# Side-chain substitutions in a minibinder against 7,8-dihydroneopterin aldolase

The starting design was a 74-residue helical minibinder that lay with its second helix across the target, 7,8-dihydroneopterin aldolase from Gammaproteobacteria, and its third helix against the target's N-terminal segment. Nothing was tested at the bench: all structures and effects on binding are a model's predictions.

Target sequence: MEKISLPKPDIVFIKNLQLDVIIGIYPHERTNSQPITLNLEMEWNNRPAANSDDITLTLDYEKVSNYIKDFAKNSSFQLVETFTELLAKKLIEEFNIPALTIELNKLQAIEQTDAVGVRIYRERDHYLTETLSE

Starting design: SELAGLSKEEQLRFLERYTEEALAQFSDSRVRRYVESEYFAAEGEAKVASSREAAARVIEAFVRLVRRLLAAYQ

This is the structural model for those sequences.
């Protein structure tokens, strides 16, 4: 009886995407944007694209970045938890991403820090329950 | 070889249905994602294969991989 190990997935990443967003609970945060950065790591099997040199088989980090910029421009959530949860869901659904990690850094929230924030991990399976398990 | 007797369209439908049935048998999400990843690669390669025999070999290799995974991780 042979056993095989699971390989590590390939990752498409976006590092330090800088955005100005309305986010937070304090009164000044409700009316003024603040700088954040996002770090994303998205599972994607790059071999089909690599084997054919075919951009249509990639996870296109330019399209993903533009989607994120548009999402952020149209958002005003109080919680970073809400922002990251909804962004994860929308990215997975829009780009059919098997799994991803999102890290959001608030750059100006706490004196004497470089950043504070959240890092979340989500899988496509997290969002299938409504159509499969009803 | 049985797959080589099918049209390309029939081969791809077999690959899709086989994969859907196999995915239902795995409880570990890491295994399911790996199978989906290999399905994506197998589907792409089979679509551009130069013959039905070449496409069949690609699909058969994928089926063998899935069977090994079912034995190890079901």
């Amino acid at each position: 009886m042979e056993k095989i190990s699971l390989p590590k997935p390939d990752i498409v990443f976006i590092k330090n995407l800088q955005l100005d967003v309305i986010i937070g609970i304090y009164p000044h945060e409700r009316t003024n944007s603040q700088p954040i950065t996002l770090n994303l790591e998205m599972e994607w099997n790059n071999r089909p694209a690599a084997n054919s040199d075919d951009i249509t088989l990639t996870l296109d980090y330019e399209k993903v970045s533009n989607y994120i910029k548009d999402f952020a421009k149209n958002s005003s959530f109080q919680l970073v938890e809400t922002f990251t949860e909804l962004l994860a869901k929308k990215l997975i659904e829009e780009f059919n991403i098997p799994a991803l990690t999102i890290e959001l850094n608030k750059l100006q929230a706490i004196e004497q820090t470089d950043a504070v924030g959240v890092r979340i991990y989500r899988e496509r399976d997290h969002y299938l329950t409504e159509t499969l398990s009803e | 070889s049985e797959l080589a007797g099918l049209s390309k369209e029939e081969q791809l439908r077999f690959l899709e249905r086989y994969t859907e049935e196999a995915l239902a048998q795995f409880s570990d999400s890491r295994v399911r994602r790996y199978v989906e990843s290999e399905y994506f690669a197998a589907e792409g390669e089979a679509k551009v294969a130069s013959s039905r025999e070449a496409a069949a070999r690609v699909i058969e290799a994928f089926v063998r991989l899935v069977r090994r995974l079912l034995a190890a991780y079901q």

On helix 2, R32, R33, E36 and E38 formed salt bridges, while F40 rested against target W44, P48 and L57. R30, V31, Y34, L69 and Y73 together covered target I4, L6 and P7. Throughout, residues belong to the binder unless marked as the target's, and each candidate was made from the best design so far and compared with it.

## S29H

S29, on helix 2, hydrogen-bonded to target E123. With histidine there, the candidate was predicted to bind more weakly and was dropped. It could not be placed reliably on the target, so poor fit of the larger ring is only a possible explanation.

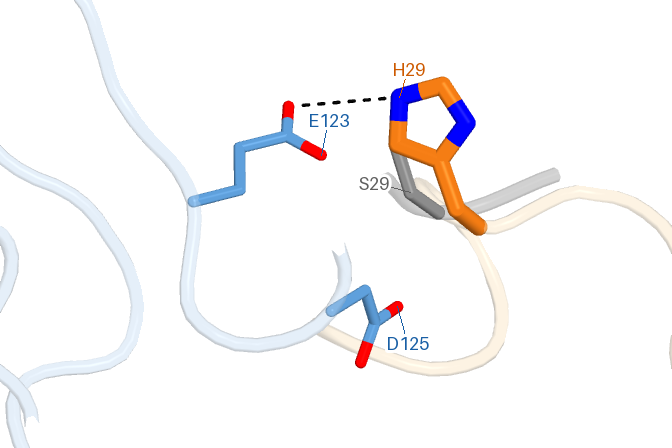
S29H beside target E123 and D125, with the old side chain gray, the new one orange and target residues blue. Dashes in these pictures mark polar contacts in a single prediction; the text counts only contacts that most of the models share.

## E36W

Tryptophan replaced E36, the helix 2 glutamate that paired with target R124. The candidate came out far ahead in the prediction and became the best design so far.

W36 lay against target P98, R124 and L128 and hydrogen-bonded to target D125. F40 gained contacts with target N96 and R124, and E38 bonded to target N45, although S29, R33 and S37 each lost an interaction. An indole can cover nonpolar surface while donating a hydrogen bond, which probably outweighed the lost salt bridge.

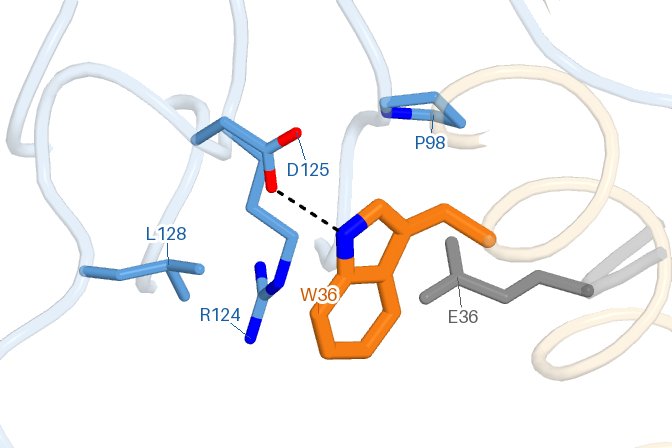
E36W with target P98, R124, D125 and L128.

## V48R

V48, toward the end of helix 2, rested on target L57. Changing it to arginine left predicted binding about the same, and valine stayed. R48 kept that contact and paired with target D54, but E38 lost its salt bridge to target R47 and A41 left target P48. The gains and losses may have cancelled.

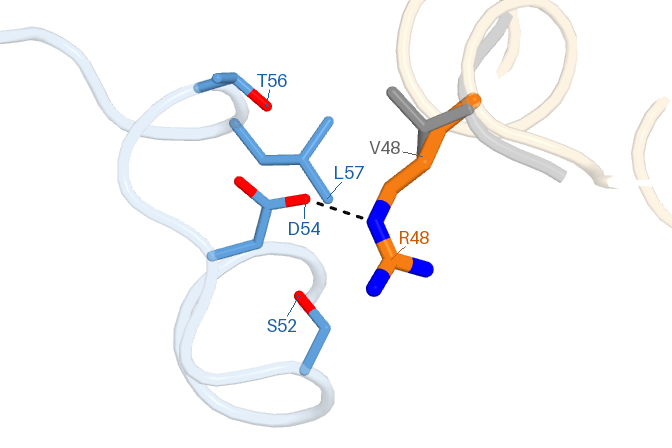
V48R with target S52, D54, T56 and L57.

## E45I, L65Q and A72S

Before these substitutions, E45 on helix 2 leaned on target P48, while on helix 3 L65 grazed target I4 and A72 met target K3. The combination was predicted to bind more tightly, and all three were carried forward.

I45 stayed on target P48, Q65 made no lasting contact, and S72 only brushed target I4. S29 regained its bond to target E123, while A41 and V48 lost packing. Isoleucine plausibly suits a proline ring better than glutamate does, but its contribution was not isolated.

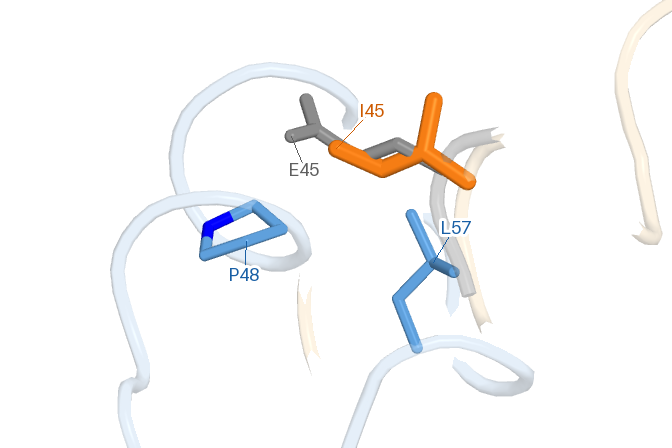
E45I with target P48 and L57.

## R32T, F40Q and L69I

This candidate altered R32, which paired with target D125; F40, which lay on target N96 and R124; and L69, which covered target I4. It fell far behind in the prediction and was discarded.

T32 offered target D125 a hydrogen bond in place of the salt bridge, Q40 shifted to target W44, and I69 scarcely reached target I4. Losing the charge, the aromatic face or leucine's reach could each have hurt, despite new contacts from A41 and S72.

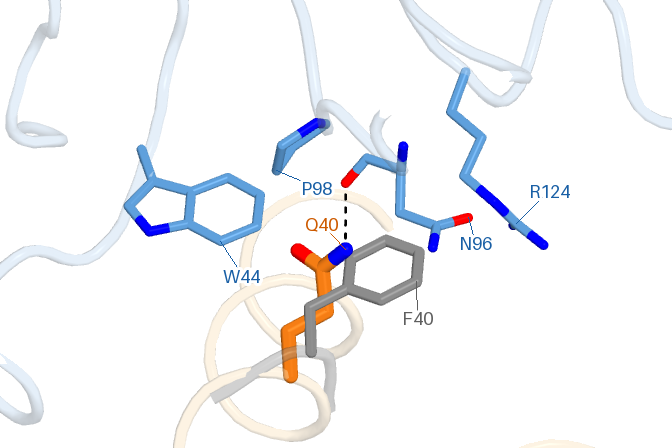
F40Q with target W44, N96, P98 and R124.

## S27D and E38S

S27 sat in a loop without a stable target partner, and E38 hydrogen-bonded to target N45. With aspartate and serine in their places, predicted binding was weaker, and neither was kept. Neither new residue engaged the target. Serine was probably too short to reach target N45, though the added loop charge may also have mattered.

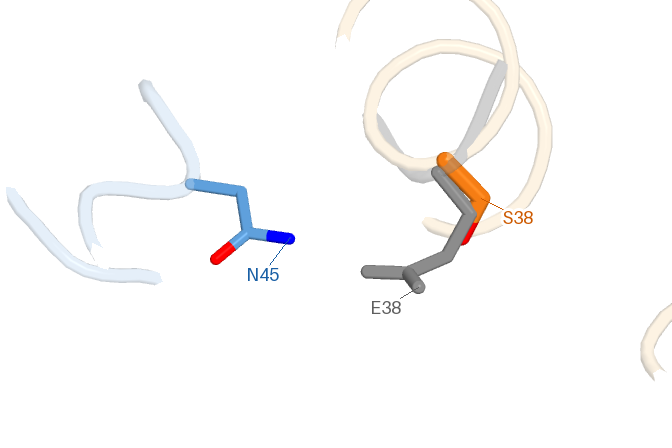
E38S with target N45.

## R32N, A41V and Y73V

Of the residues replaced here, R32 paired with target D125, A41 lightly touched target N45 and P48, and Y73 rested on target I4. The candidate was predicted to bind far more weakly and was set aside. No dependable binding arrangement emerged, so contacts cannot show whether the lost charge, the bulkier V41 or the missing ring was responsible.

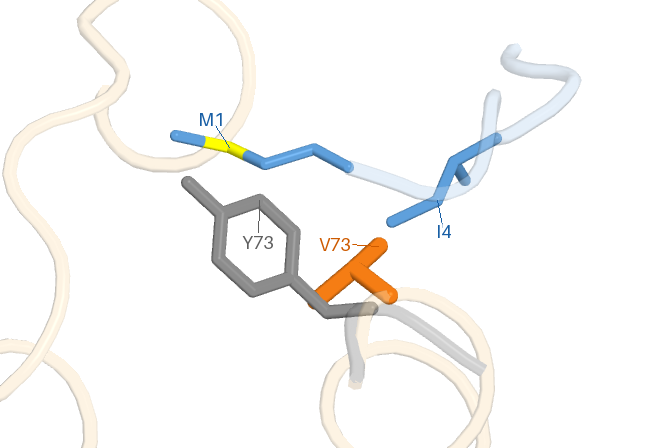
Y73V laid onto the earlier design's pose, with target M1 and I4.

## W36R

Arginine took the place of W36, which contacted target P98, R124, D125 and L128. This single substitution came out far behind in the prediction, and tryptophan remained.

The candidate's position on the target was uncertain. Since glutamate and arginine both fared much worse than tryptophan, the site appears to favor a broad aromatic surface over either charge.

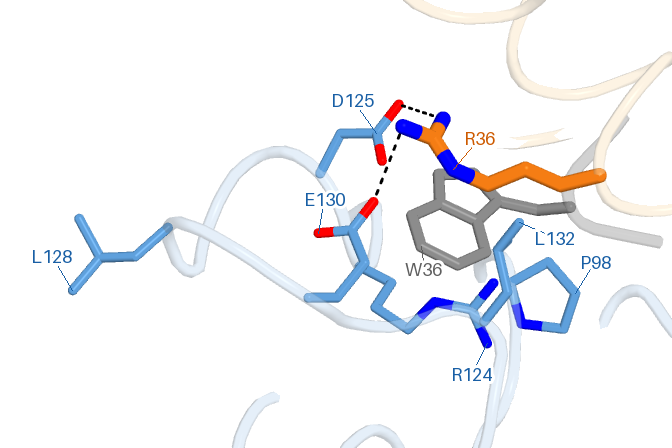
W36R with target residues including P98, R124, D125 and L128.

## G44A

G44, within helix 2, just reached target L57. The alanine version was predicted to bind more weakly, so glycine was retained. A44 touched the same leucine just as lightly. Alanine usually stabilizes a helix relative to glycine, and the contacts do not explain this result.

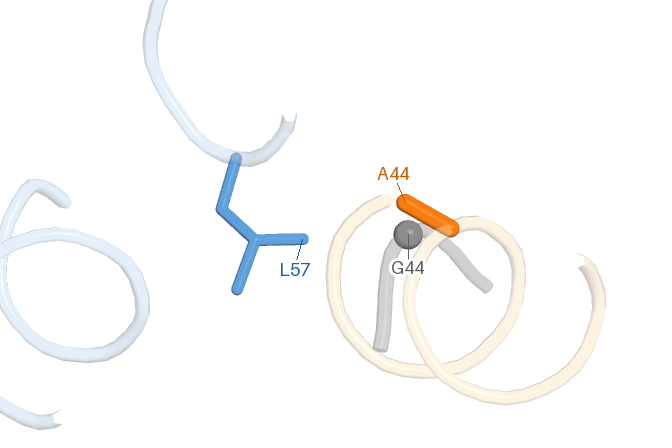
G44A with target L57.

## R33I and E43Q

On helix 2, R33 formed salt bridges with target E43 and E123 and a hydrogen bond with target Y121; the binder's own E43 grazed target N96. With isoleucine and glutamine substituted, the candidate came out ahead in the prediction and became the best design so far.

I33 settled against target P98, A99 and E123, while R30 took over the bonds to target E43 and Y121. S37 gained contact with target P98 as W36 lost it, and S29 released target E123. Q43 still only grazed target N96. The likely benefit was added nonpolar packing with another arginine covering the polar partners, though the two substitutions were not tested separately.

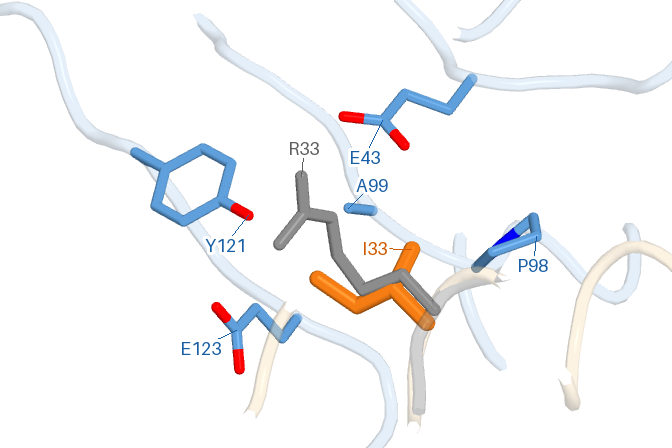
R33I with target E43, P98, A99, Y121 and E123.

## K47E

K47 on helix 2 had no persistent contact with the target. Reversing its charge left the prediction essentially level, and the substitution was not adopted. E47 found no partner either, which suggests that charge here matters little to the interface.

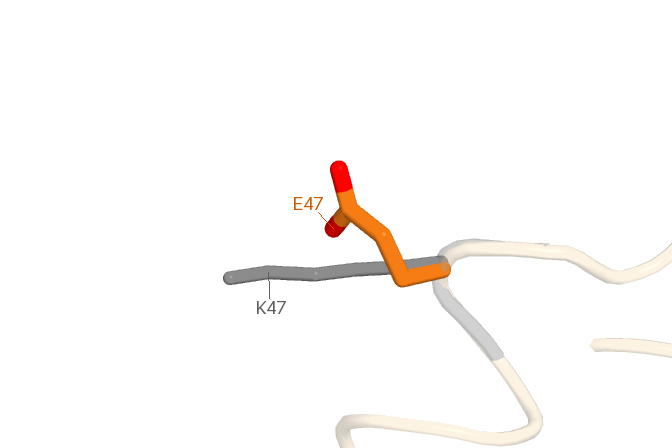
K47E, with no target residue close enough to be drawn.

## Y34I, S37I and F40L

Aliphatic side chains replaced three residues on successive turns of helix 2: Y34 on target L6 and P7, S37 on target P98, and F40 on target N96 and R124. Predicted binding was far weaker, and none was kept. The model gave no trustworthy placement. Removing two aromatic rings or crowding position 37 could account for the result.

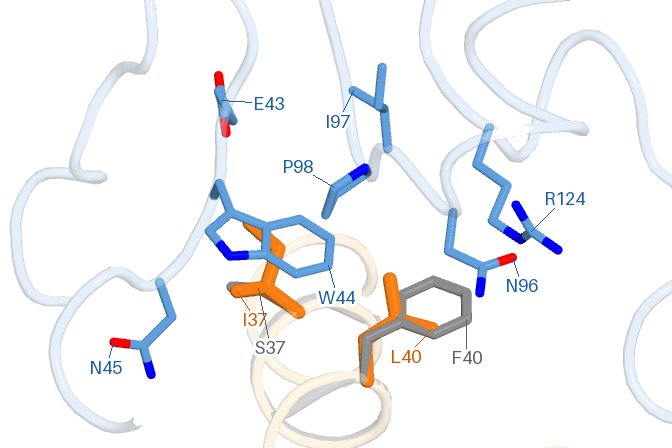
F40L and S37I laid onto the earlier design's pose, with target residues including W44, N45, N96, P98 and R124.

## Y39W

Y39, a helix 2 residue with no regular target contact, was enlarged to tryptophan. The prediction put this candidate far behind, and tyrosine stayed.

W39, T19 and L23 all met target L132, and E16 bonded to target S133. Meanwhile I33 lost target A99, W36 its bond to target D125, and F40 its packing against target R124. Engaging the target's C-terminal tail apparently came at the expense of more valuable central contacts.

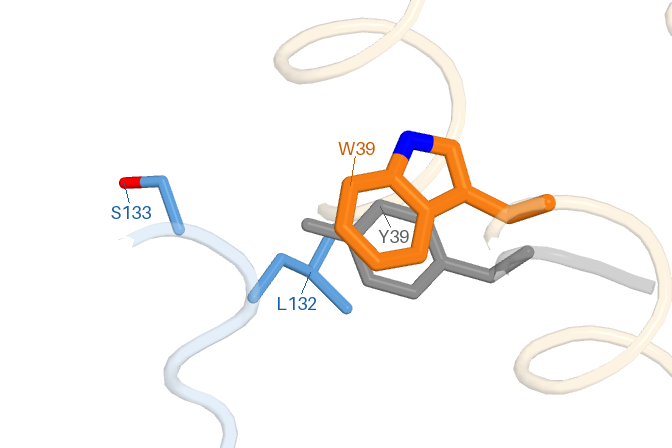
Y39W with target L132 and S133.

## I33Q

I33, seated against target P98, A99 and E123, was changed to glutamine. The candidate was predicted to bind far more weakly and was dropped.

Q33 kept target E123 and hydrogen-bonded to target D125, but left target P98 and A99; S37 also lost the proline. The new bond seems to have been a poor exchange for covering this nonpolar patch.

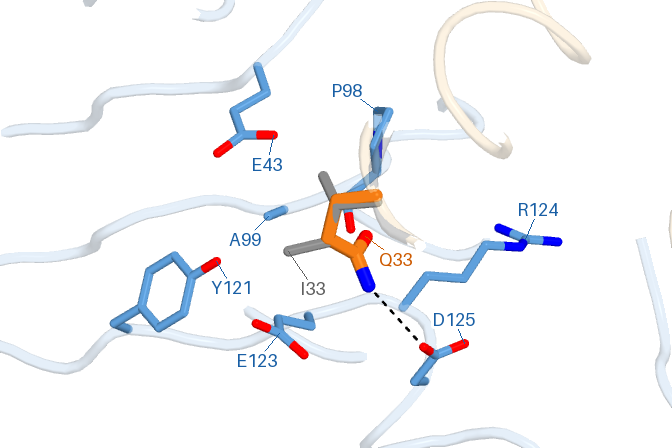
I33Q with target residues including P98, A99, E123 and D125.

## V48R and R67E

V48 now only skimmed target D54, T56 and L57, and R67 on helix 3 had no steady partner. Substituting arginine and glutamate, respectively, made little difference to predicted binding, and neither was carried forward.

R48 again paired with target D54 and lay on target L57, while E67 stayed unengaged. S72 and Y73 added contacts near the target's N-terminus. As before, the extra salt bridge brought no evident net benefit.

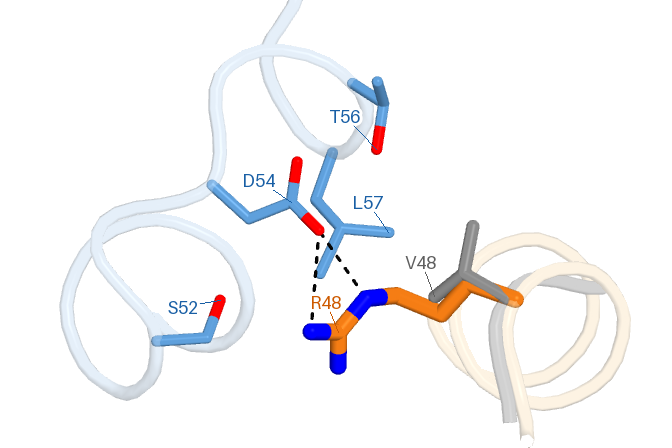
V48R with target S52, D54, T56 and L57.

## Y34L, E38Q and S72Q

Beforehand, Y34 covered target L6 and P7, E38 bonded to target N45, and S72 brushed target I4. Together the substitutions came out far behind in the prediction and were discarded.

Q72 packed against target K3 and I4 and bonded to the latter's backbone. However, L34 retained only target P7, Q38 hardly reached target N45, R30 lost both partners and I33 left target P98. Gains on helix 3 probably could not offset the losses along helix 2, though no single substitution can be blamed.

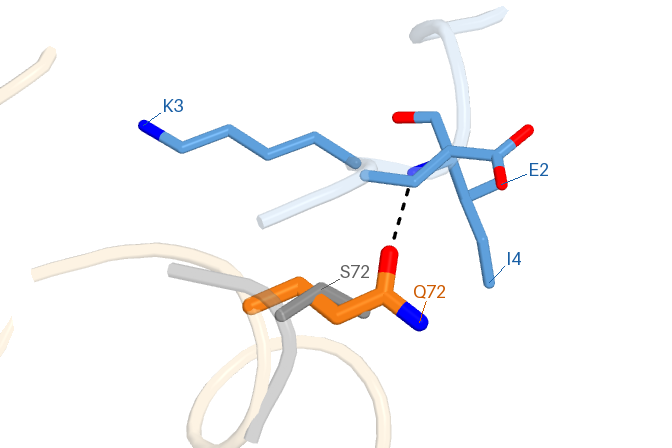
S72Q with target E2, K3 and I4.

## E16R and I33R

Arginine replaced both E16, on helix 1 and without a stable target contact, and I33, which sat on target P98, A99 and E123. The candidate was predicted to bind more weakly and was not kept.

R16 found no partner. R33 recovered its bonds to target E43, Y121 and E123, while R30 lost its own and S37 left target P98. The two arginines at positions 30 and 33 appear to compete for partners, although an effect of E16R cannot be excluded.

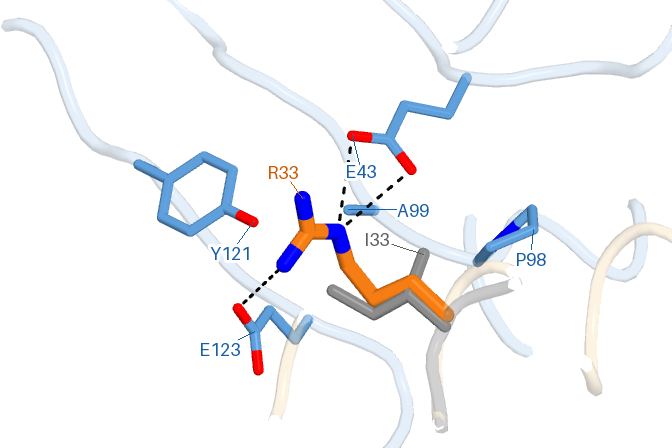
I33R with target E43, P98, A99, Y121 and E123.

## The final design and what the target favors

The best design overall carried R33I, E36W, E43Q, E45I, L65Q and A72S. It was predicted to bind far more tightly than the starting design, with a confidently modelled interface.

Final design: SELAGLSKEEQLRFLERYTEEALAQFSDSRVRIYVWSEYFAAQGIAKVASSREAAARVIEAFVRQVRRLLASYQ

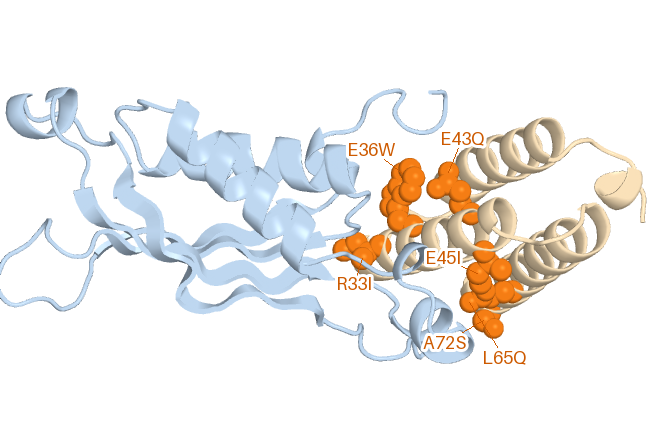
The final complex, with the target pale blue, the binder pale orange and side chains that differ from the start as orange spheres.

The predictions favor a helix 2 with a nonpolar center and polar contacts around it. The clearest preferences, each supported by single substitutions, were tryptophan at 36, against target R124, D125 and L128, and isoleucine at 33, over target P98 and A99. Beside them, R30 served target E43 and Y121. S29 and G44 were each preferred to the larger residue tried.

Evidence from combined substitutions is less specific. It favors aromatic rings at 34, for target L6 and P7, and at 40, for target N96 and R124. It also supports arginine at 32 for target D125, glutamate at 38 for target N45, isoleucine at 45 for target P48, and L69 and Y73 over target I4.

The predictions argue against charged or polar replacements at 33 and 36, against stripping aromatic rings from the interface, and against tryptophan at 39. Extra contacts with target D54 brought no clear gain, and those at either end of the target chain did not compensate when the central contacts of helix 2 were lost.